Target, fluoroacetyl-CoA thioesterase from Actinomycetes: MKVQPGLSAEFRVEVGATDTAVAVGSGDVAVLATPRVVALAEHATVLALRGRLSSAQTSVGIEVSVRHRRPSPPGTVLTVAARLAEVDGPRLAFRVVVHDGDLPVADGTIRRTIVDRASFLARAGER

Starting antibody Fv: VH: EVQLVQSGAEVKKPGESLKISCKGSGYKFDASHIGWVRQMPGKGLEWMGMINISSGIEYYSEKFKVQVTISADKSISTAYLQWSSLKASDTAMYYCARSDGRGHFAYDYWGQGTLVTVSS VL: DIVMTQTPLSLSVTPGQPASISCRSSQSVVGYQGYTHLHWYLQKPGQSPQLLIYEASNRFSGVPDRFSGSGSGTDFTLKISRVEAEDVGVYYCMQSHYQYSTFGQGTKVEIK

Co-folded model of the target and the binder:
Amino acid sequence: MKVQPGLSAEFRVEVGATDTAVAVGSGDVAVLATPRVVALAEHATVLALRGRLSSAQTSVGIEVSVRHRRPSPPGTVLTVAARLAEVDGPRLAFRVVVHDGDLPVADGTIRRTIVDRASFLARAGER
Amino acid sequence: EVQLVQSGAEVKKPGESLKISCKGSGYKFDASHIGWVRQMPGKGLEWMGMINISSGIEYYSEKFKVQVTISADKSISTAYLQWSSLKASDTAMYYCARSDGRGHFAYDYWGQGTLVTVSS
Amino acid sequence: DIVMTQTPLSLSVTPGQPASISCRSSQSVVGYQGYTHLHWYLQKPGQSPQLLIYEASNRFSGVPDRFSGSGSGTDFTLKISRVEAEDVGVYYCMQSHYQYSTFGQGTKVEIK
Repeated sequence: MKVQPGLSAEFRVEVGATDTAVAVGSGDVAVLATPRVVALAEHATVLALRGRLSSAQTSVGIEVSVRHRRPSPPGTVLTVAARLAEVDGPRLAFRVVVHDGDLPVADGTIRRTIVDRASFLARAGER
Repeated sequence: EVQLVQSGAEVKKPGESLKISCKGSGYKFDASHIGWVRQMPGKGLEWMGMINISSGIEYYSEKFKVQVTISADKSISTAYLQWSSLKASDTAMYYCARSDGRGHFAYDYWGQGTLVTVSS
Repeated sequence: DIVMTQTPLSLSVTPGQPASISCRSSQSVVGYQGYTHLHWYLQKPGQSPQLLIYEASNRFSGVPDRFSGSGSGTDFTLKISRVEAEDVGVYYCMQSHYQYSTFGQGTKVEIK
């Protein structure tokens, strides 16, 4: 499978009560938690690679830099998108954005690396 | 009150360029996606691609990826479908359609269609 | 690409009788929060397509209750409990699993 700049994905989610800062322990207000924004953005990067890796390969997240600009209360419908911007061997840099309709909610960069699944899991077990 | 109004029918020769339009009104255009759908004479519907108006990110069916360009101009609430060099096989009806996020890319409102005829 | 296969491709129905159209996807169209990204459209003769059912089973605004959708995963059905003259046209299923969509071939419904 071919991995090259321009690969993109997006999906929509509705903010639930269990996605709030108070619910996940990252704050005391009932709006979408920043860690959940990161998780959603990472999911979009995984979607952008779907069907592009062999069964022996996977990708793992290695760096996240995301600015969370706007609070989103439960019931908000968000669009979460990722675009592969740079490829350097196995290292991938994705541009990510999150919108509430036309309103920017978050944006940033997520880096992933392509690894051999078996080798990666074996190394994770080493001391 | 949601309306998508497409540009008028076109008669073109092979090799000519063409840009057809789809103007949205009665809703927040910037908060939506616009998809393009081809229907060849007597045939079914074919999804060509869509644009997320807010982000400007374009998504194409593999079949159409190198054949057309989808774009939008937010300032006039208009989406476009464009060919750099038309072929006779591009003769078809072209629809634009809107998705506002409910139904996860279901197209709830459709333009009236633009008939494109390409012949010598 | 997710391939959508409709059966039958043509259906001739006595007025007032039920009709059933099947749609099968080549892979699951169930998305992130468990939503089913499967929709049904009707294109009446000479008209633009119109949305009937979204997310497998939800009727769009203004759609009569004789239309119903069901199914999950890869197998979906549109039912018309009593076919009326204005229901004539071509019915399409469409998957919109994430950012890419594909239509089924269409099912032409006629009154006999």

The site centres on the target strand from S8 to E14, flanked by a helix bearing L40, H43 and L47 and by a strand and loop running from R95 to D102. Numbering is sequential along each chain, not by an antibody scheme. All structures and effects come from comparing computed models, not from measurements. Each variant is made from the working design, the best so far, initially the starting Fv.

Assessed heavy-chain I57D+Y59V; the binder is predicted to fall far short of the working design. In CDR-H2, I57 grazes target S8 and A81, while Y59 lies along target S8, A9 and E10 and hydrogen-bonds to E10. The variant cannot be placed reliably on the target, so its contacts are unknown and neither substitution can be blamed alone.

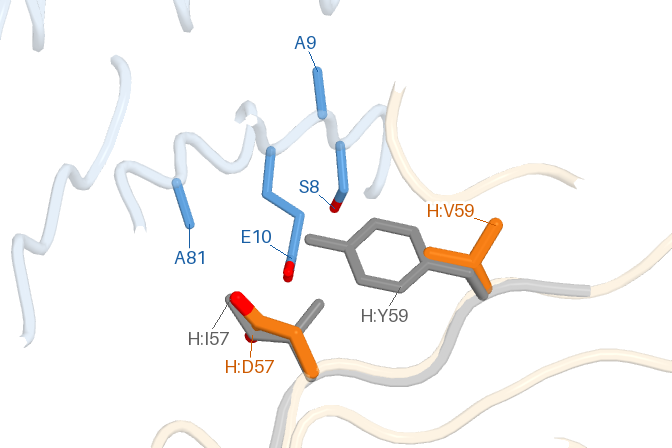
Heavy-chain I57D+Y59V overlaid on the earlier pose, with old side chains gray, new ones orange, and target S8, A9, E10 and A81 blue. Each close-up shows one of several predicted models, with close polar atoms joined by dashes; the text goes by what most predictions agree on, which may be fewer bonds.

Under light-chain H37E, predicted affinity for the target goes up sharply. Neither residue at this CDR-L1 position keeps a steady contact with the target. Elsewhere, heavy-chain E62 gains a salt bridge to target R52, and heavy-chain A31 and R102 settle against target D102 and G101, while heavy-chain H33, S99 and H104 let go of target R12. The effect seems indirect, and the contacts do not show how it arises. H37E enters the working design.

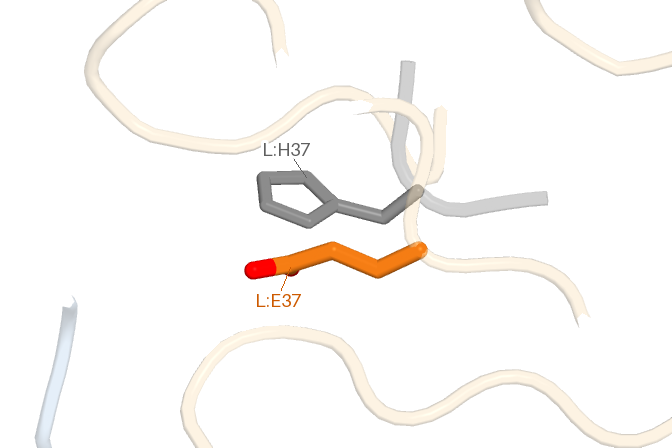
Light-chain H37E, with no target residue near enough to draw.

The predicted effect of heavy-chain S55Q is that binding gets much weaker. The CDR-H2 serine only brushes target V97 and H99; glutamine packs against both and hydrogen-bonds to target T79. Neighbouring heavy-chain S54 loses its hydrogen bond to target H99 and meets target D102. Despite its added contacts, the longer side chain may crowd the loop.

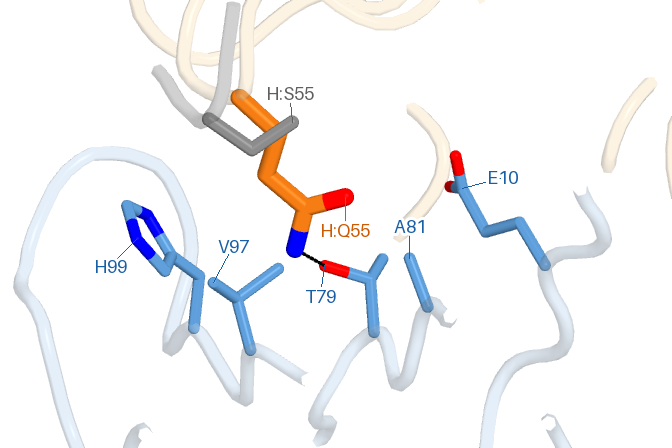
Heavy-chain S55Q among target E10, T79, A81, V97 and H99.

Assessed heavy-chain I57T; the modelled binder underperforms the working design by a wide margin. Isoleucine lightly touches target S8, A81, R83 and V97. With threonine the antibody takes a different pose, leaving this position at the edge of target G75 and V77. A hydrophobic side chain here may help set the orientation even with little direct contact.

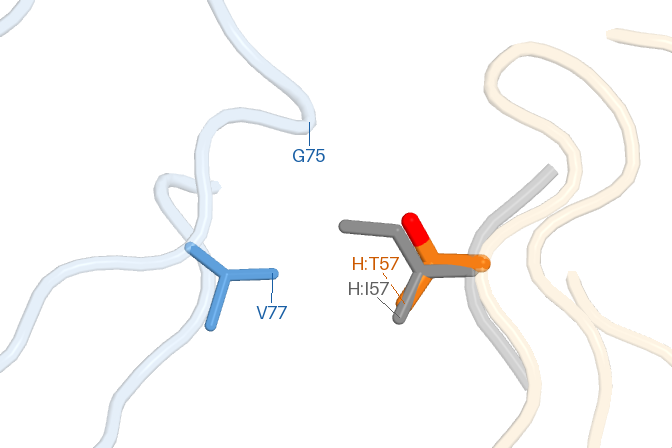
Heavy-chain I57T near target G75 and V77, with the old binder laid onto the new pose.

Under light-chain Q33L+Y98F, computed affinity drops steeply. Q33 in CDR-L1 rests on target V13 and E14 and hydrogen-bonds to the E14 backbone, while Y98 in CDR-L3 sits against target F11, L47 and R50. No dependable pose emerges for the variant. A leucine side chain cannot make glutamine's hydrogen bond, a plausible cause, though this pair does not separate the substitutions.

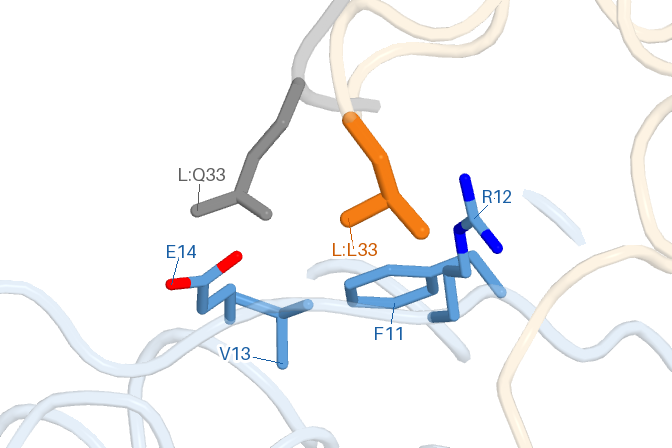
Light-chain Q33L overlaid on the earlier pose, beside target F11, R12, V13 and E14.

The expected effect of light-chain Q99G is that binding gets stronger. Glutamine packs against target E10 and hydrogen-bonds to it, whereas glycine hardly reaches it. Adjacent light-chain Y98, however, gains a backbone-to-backbone hydrogen bond with E10. Glycine's small size and flexibility probably let CDR-L3 pair with the target strand. Q99G is carried forward alongside H37E.

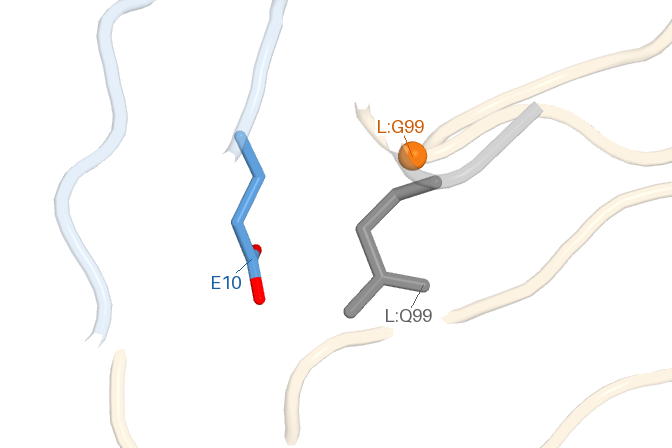
Light-chain Q99G next to target E10.

Assessed heavy-chain K28Y; the binder is predicted to underperform the working design. The CDR-H1 lysine forms a salt bridge with target D102, and tyrosine makes no lasting contact. The cost may come from leaving D102 with nothing in exchange, or from accommodating a bulky ring.

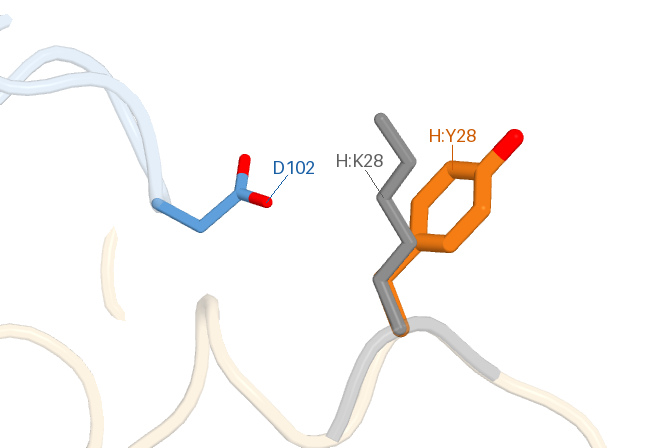
Heavy-chain K28Y with target D102.

Under light-chain Y100W, expected affinity goes down. Both CDR-L3 residues hydrogen-bond to the backbone of target S8, but only tyrosine also packs against it. The hydrogen bond from heavy-chain S54 to target H99 disappears too. The larger indole may fit less snugly at this end of the strand.

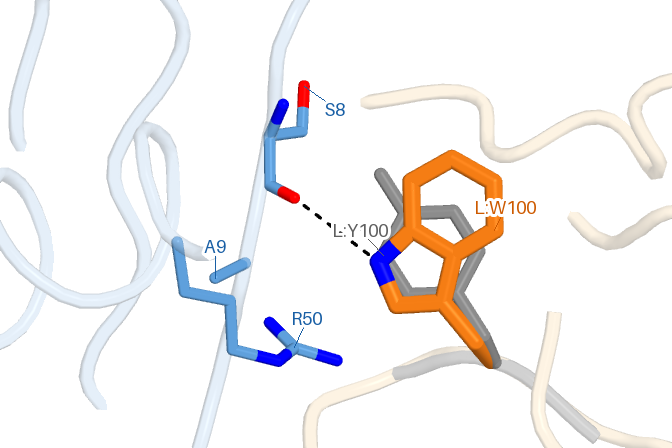
Light-chain Y100W with target S8, A9 and R50.

The modelled effect of heavy-chain Y59R is that binding gets neither stronger nor weaker. Arginine keeps tyrosine's packing against target S8 and E10, hydrogen-bonds to S8 and forms a salt bridge with E10. It gives up target A9, and light-chain Q33 stops packing against target E14. Gains and losses appear to cancel, and tyrosine stays.

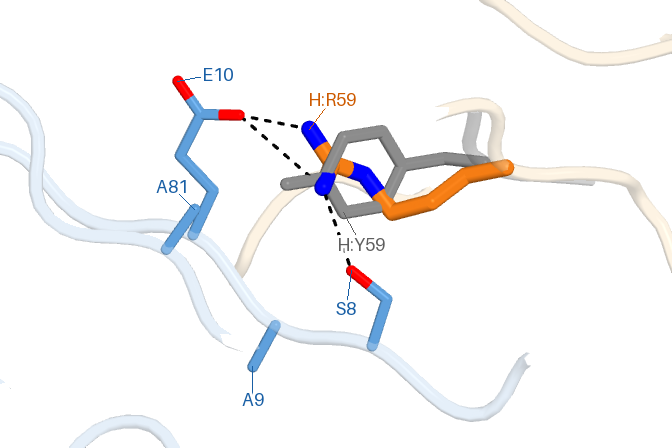
Heavy-chain Y59R beside target S8, A9, E10 and A81.

Assessed heavy-chain N52Y + light-chain Y98I; the binder is predicted to trail far behind the working design. Beforehand, N52 hydrogen-bonds to target E10, and Y98 pairs with the E10 backbone while covering target F11, L47 and R50. The variant has no trustworthy placement. A large ring replacing asparagine could disrupt the polar contacts around E10, but either substitution may contribute.

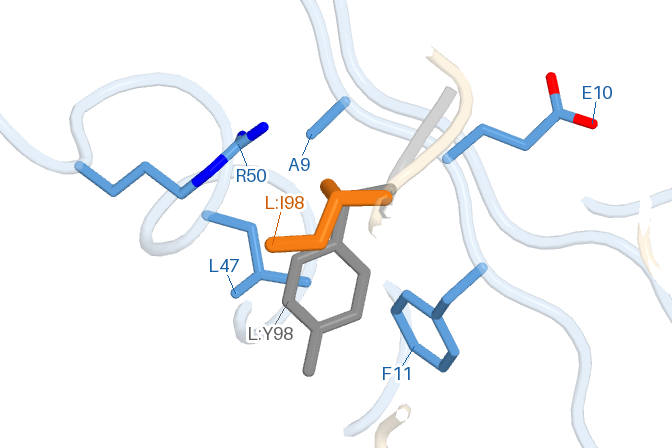
Light-chain Y98I overlaid on the earlier pose, with target A9, E10, F11, L47 and R50.

Under light-chain Y98F alone, predicted affinity holds steady. Phenylalanine retains the backbone bond to target E10 and the packing against target F11, L47 and R50, so the hydroxyl looks dispensable. This points to light-chain Q33L as the damaging half of Q33L+Y98F, although that pair was assessed before Q99G. The working design keeps tyrosine.

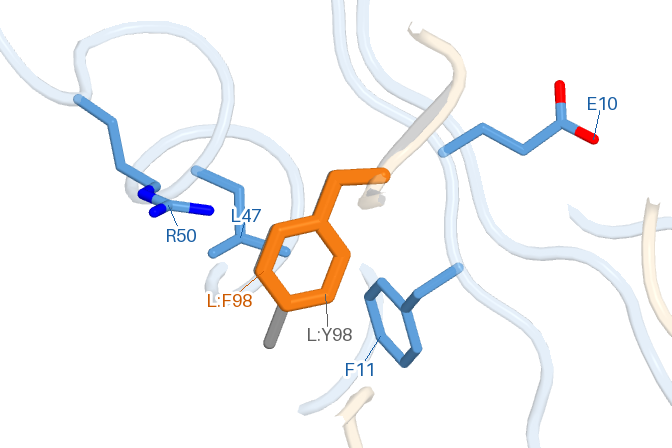
Light-chain Y98F with target E10, F11, L47 and R50.

The effect of light-chain Y32N is predicted to be weaker binding. The CDR-L1 tyrosine spans target F11 and V13 on the strand and L40 and H43 on the helix. Asparagine keeps only F11 and adds a hydrogen bond to the backbone of target R12. Heavy-chain F105 loses R12, while heavy-chain I57 gains packing with target R83 and light-chain H97 a hydrogen bond to target R50. These gains apparently cannot replace a ring over a largely hydrophobic patch.

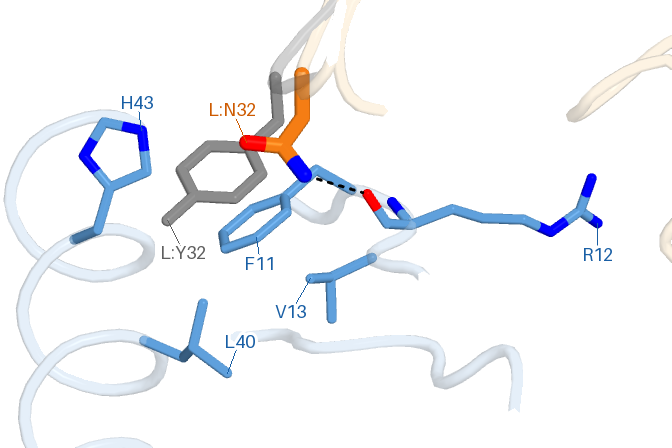
Light-chain Y32N among target F11, R12, V13, L40 and H43.

Assessed heavy-chain A31N; the modelled binder performs like the working design. Alanine and asparagine both lie against target G101 and D102, and the amide adds no hydrogen bond to the target. Heavy-chain R102 picks up target V77, while heavy-chain F105 and light-chain Q33 lose packing with target R12 and E14, respectively. Alanine is retained.

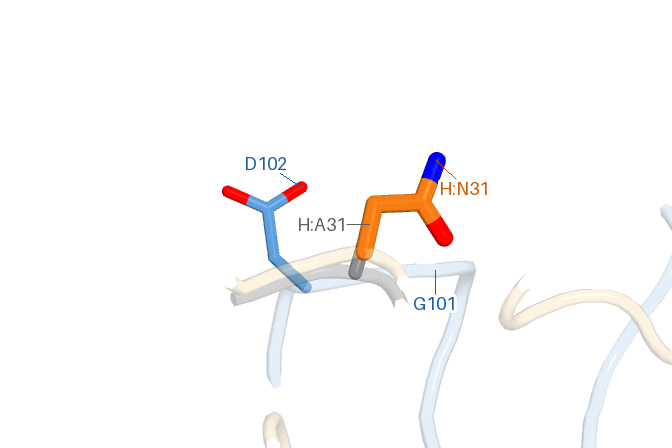
Heavy-chain A31N beside target G101 and D102.

Under heavy-chain K28T, computed affinity stays about level. Threonine gives up the salt bridge to target D102 but packs against that residue. Read alongside K28Y, this suggests that staying in touch with D102 matters more than carrying a positive charge. Lysine remains in the working design.

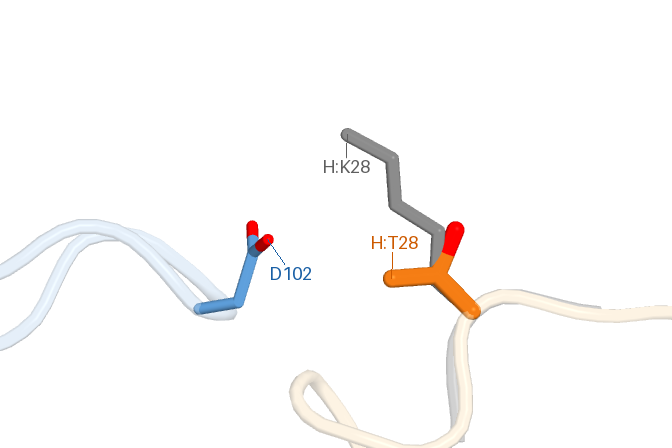
Heavy-chain K28T with target D102.

The expected effect of light-chain Y98T is little change in binding. Threonine keeps target L47 and the backbone bond to target E10, but no longer covers target F11 or R50. Heavy-chain S54 also loses its hydrogen bond to target H99. Backbone pairing may count for more here than the ring does. The substitution is not carried forward.

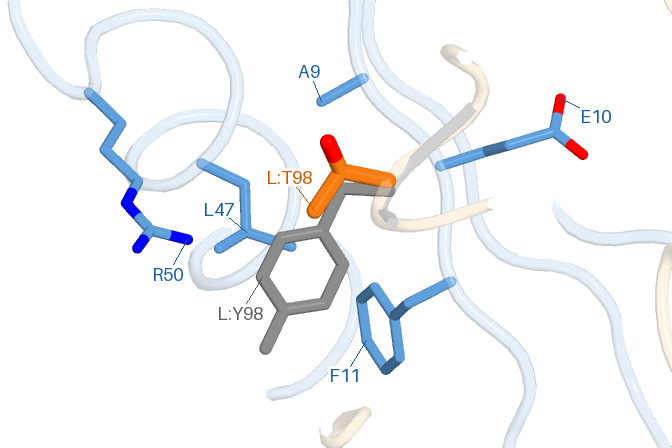
Light-chain Y98T with target A9, E10, F11, L47 and R50.

Assessed heavy-chain S54A + light-chain H97L; the binder is predicted to outperform the working design. Alanine still packs against target H99 but drops serine's hydrogen bonds to H99 and the backbone of target G101. Leucine, like the histidine it replaces, only skims target R50. Less polar side chains may cost less to remove from water, but the contacts do not explain the gain, and neither substitution can take the credit alone. Both are kept.

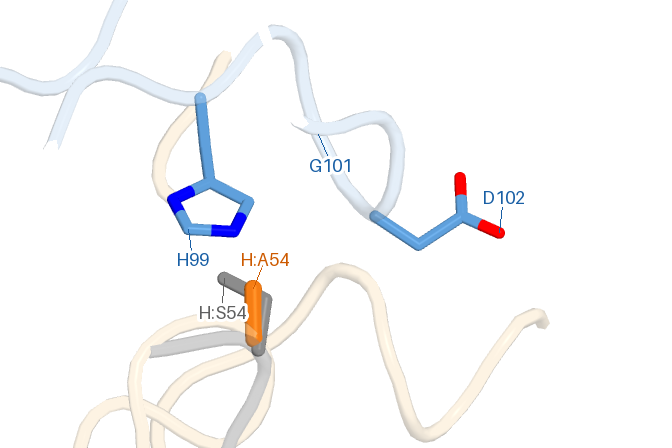
Heavy-chain S54A beside target H99, G101 and D102.

The best design of the series combines heavy-chain S54A with light-chain H37E+H97L+Q99G. Its interface is confidently modelled, and it is predicted to bind far better than the start.

Final sequence: VH: EVQLVQSGAEVKKPGESLKISCKGSGYKFDASHIGWVRQMPGKGLEWMGMINIASGIEYYSEKFKVQVTISADKSISTAYLQWSSLKASDTAMYYCARSDGRGHFAYDYWGQGTLVTVSS VL: DIVMTQTPLSLSVTPGQPASISCRSSQSVVGYQGYTELHWYLQKPGQSPQLLIYEASNRFSGVPDRFSGSGSGTDFTLKISRVEAEDVGVYYCMQSLYGYSTFGQGTKVEIK

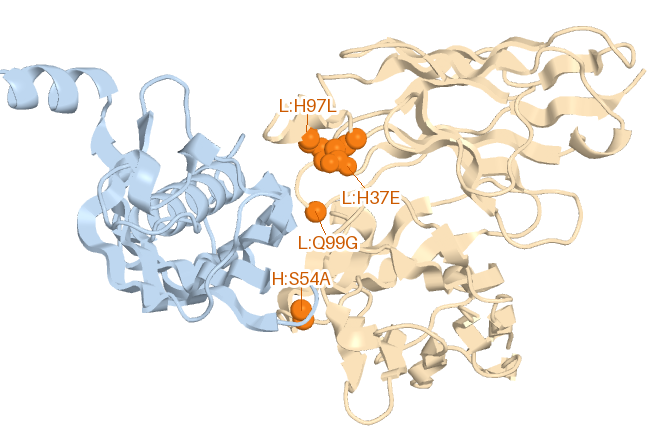
The whole final complex, with the target pale blue, the binder pale orange and side chains that differ from the start as orange spheres.

The predictions favor a binder that follows the target strand from S8 to E14. Target E10 takes hydrogen bonds from heavy-chain H33, N52 and Y59, with arginine an acceptable replacement at 59. It also pairs with the backbone of light-chain 98, apparently helped by glycine at light-chain 99; with that glycine present, tyrosine, phenylalanine and threonine serve about equally at 98. Light-chain 100 prefers tyrosine to tryptophan at target S8, and light-chain 33 probably needs a polar group for the backbone of target E14. An aromatic ring is favored at light-chain 32, bridging strand and helix. In the final model, target R12 lies against heavy-chain F105 and light-chain Y35 and forms a salt bridge with light-chain E55.

Around this core, the predictions favor glutamate at light-chain 37, isoleucine at heavy-chain 57, a small residue at heavy-chain 55, and alanine at heavy-chain 54 together with leucine at light-chain 97. Near target D102 there is latitude: lysine or threonine at heavy-chain 28, and alanine or asparagine at heavy-chain 31. They disfavor tyrosine at heavy-chain 28, a longer side chain at heavy-chain 55, polar replacements at heavy-chain 57, and trading the ring at light-chain 32 for a small amide, even when the change brings new hydrogen bonds.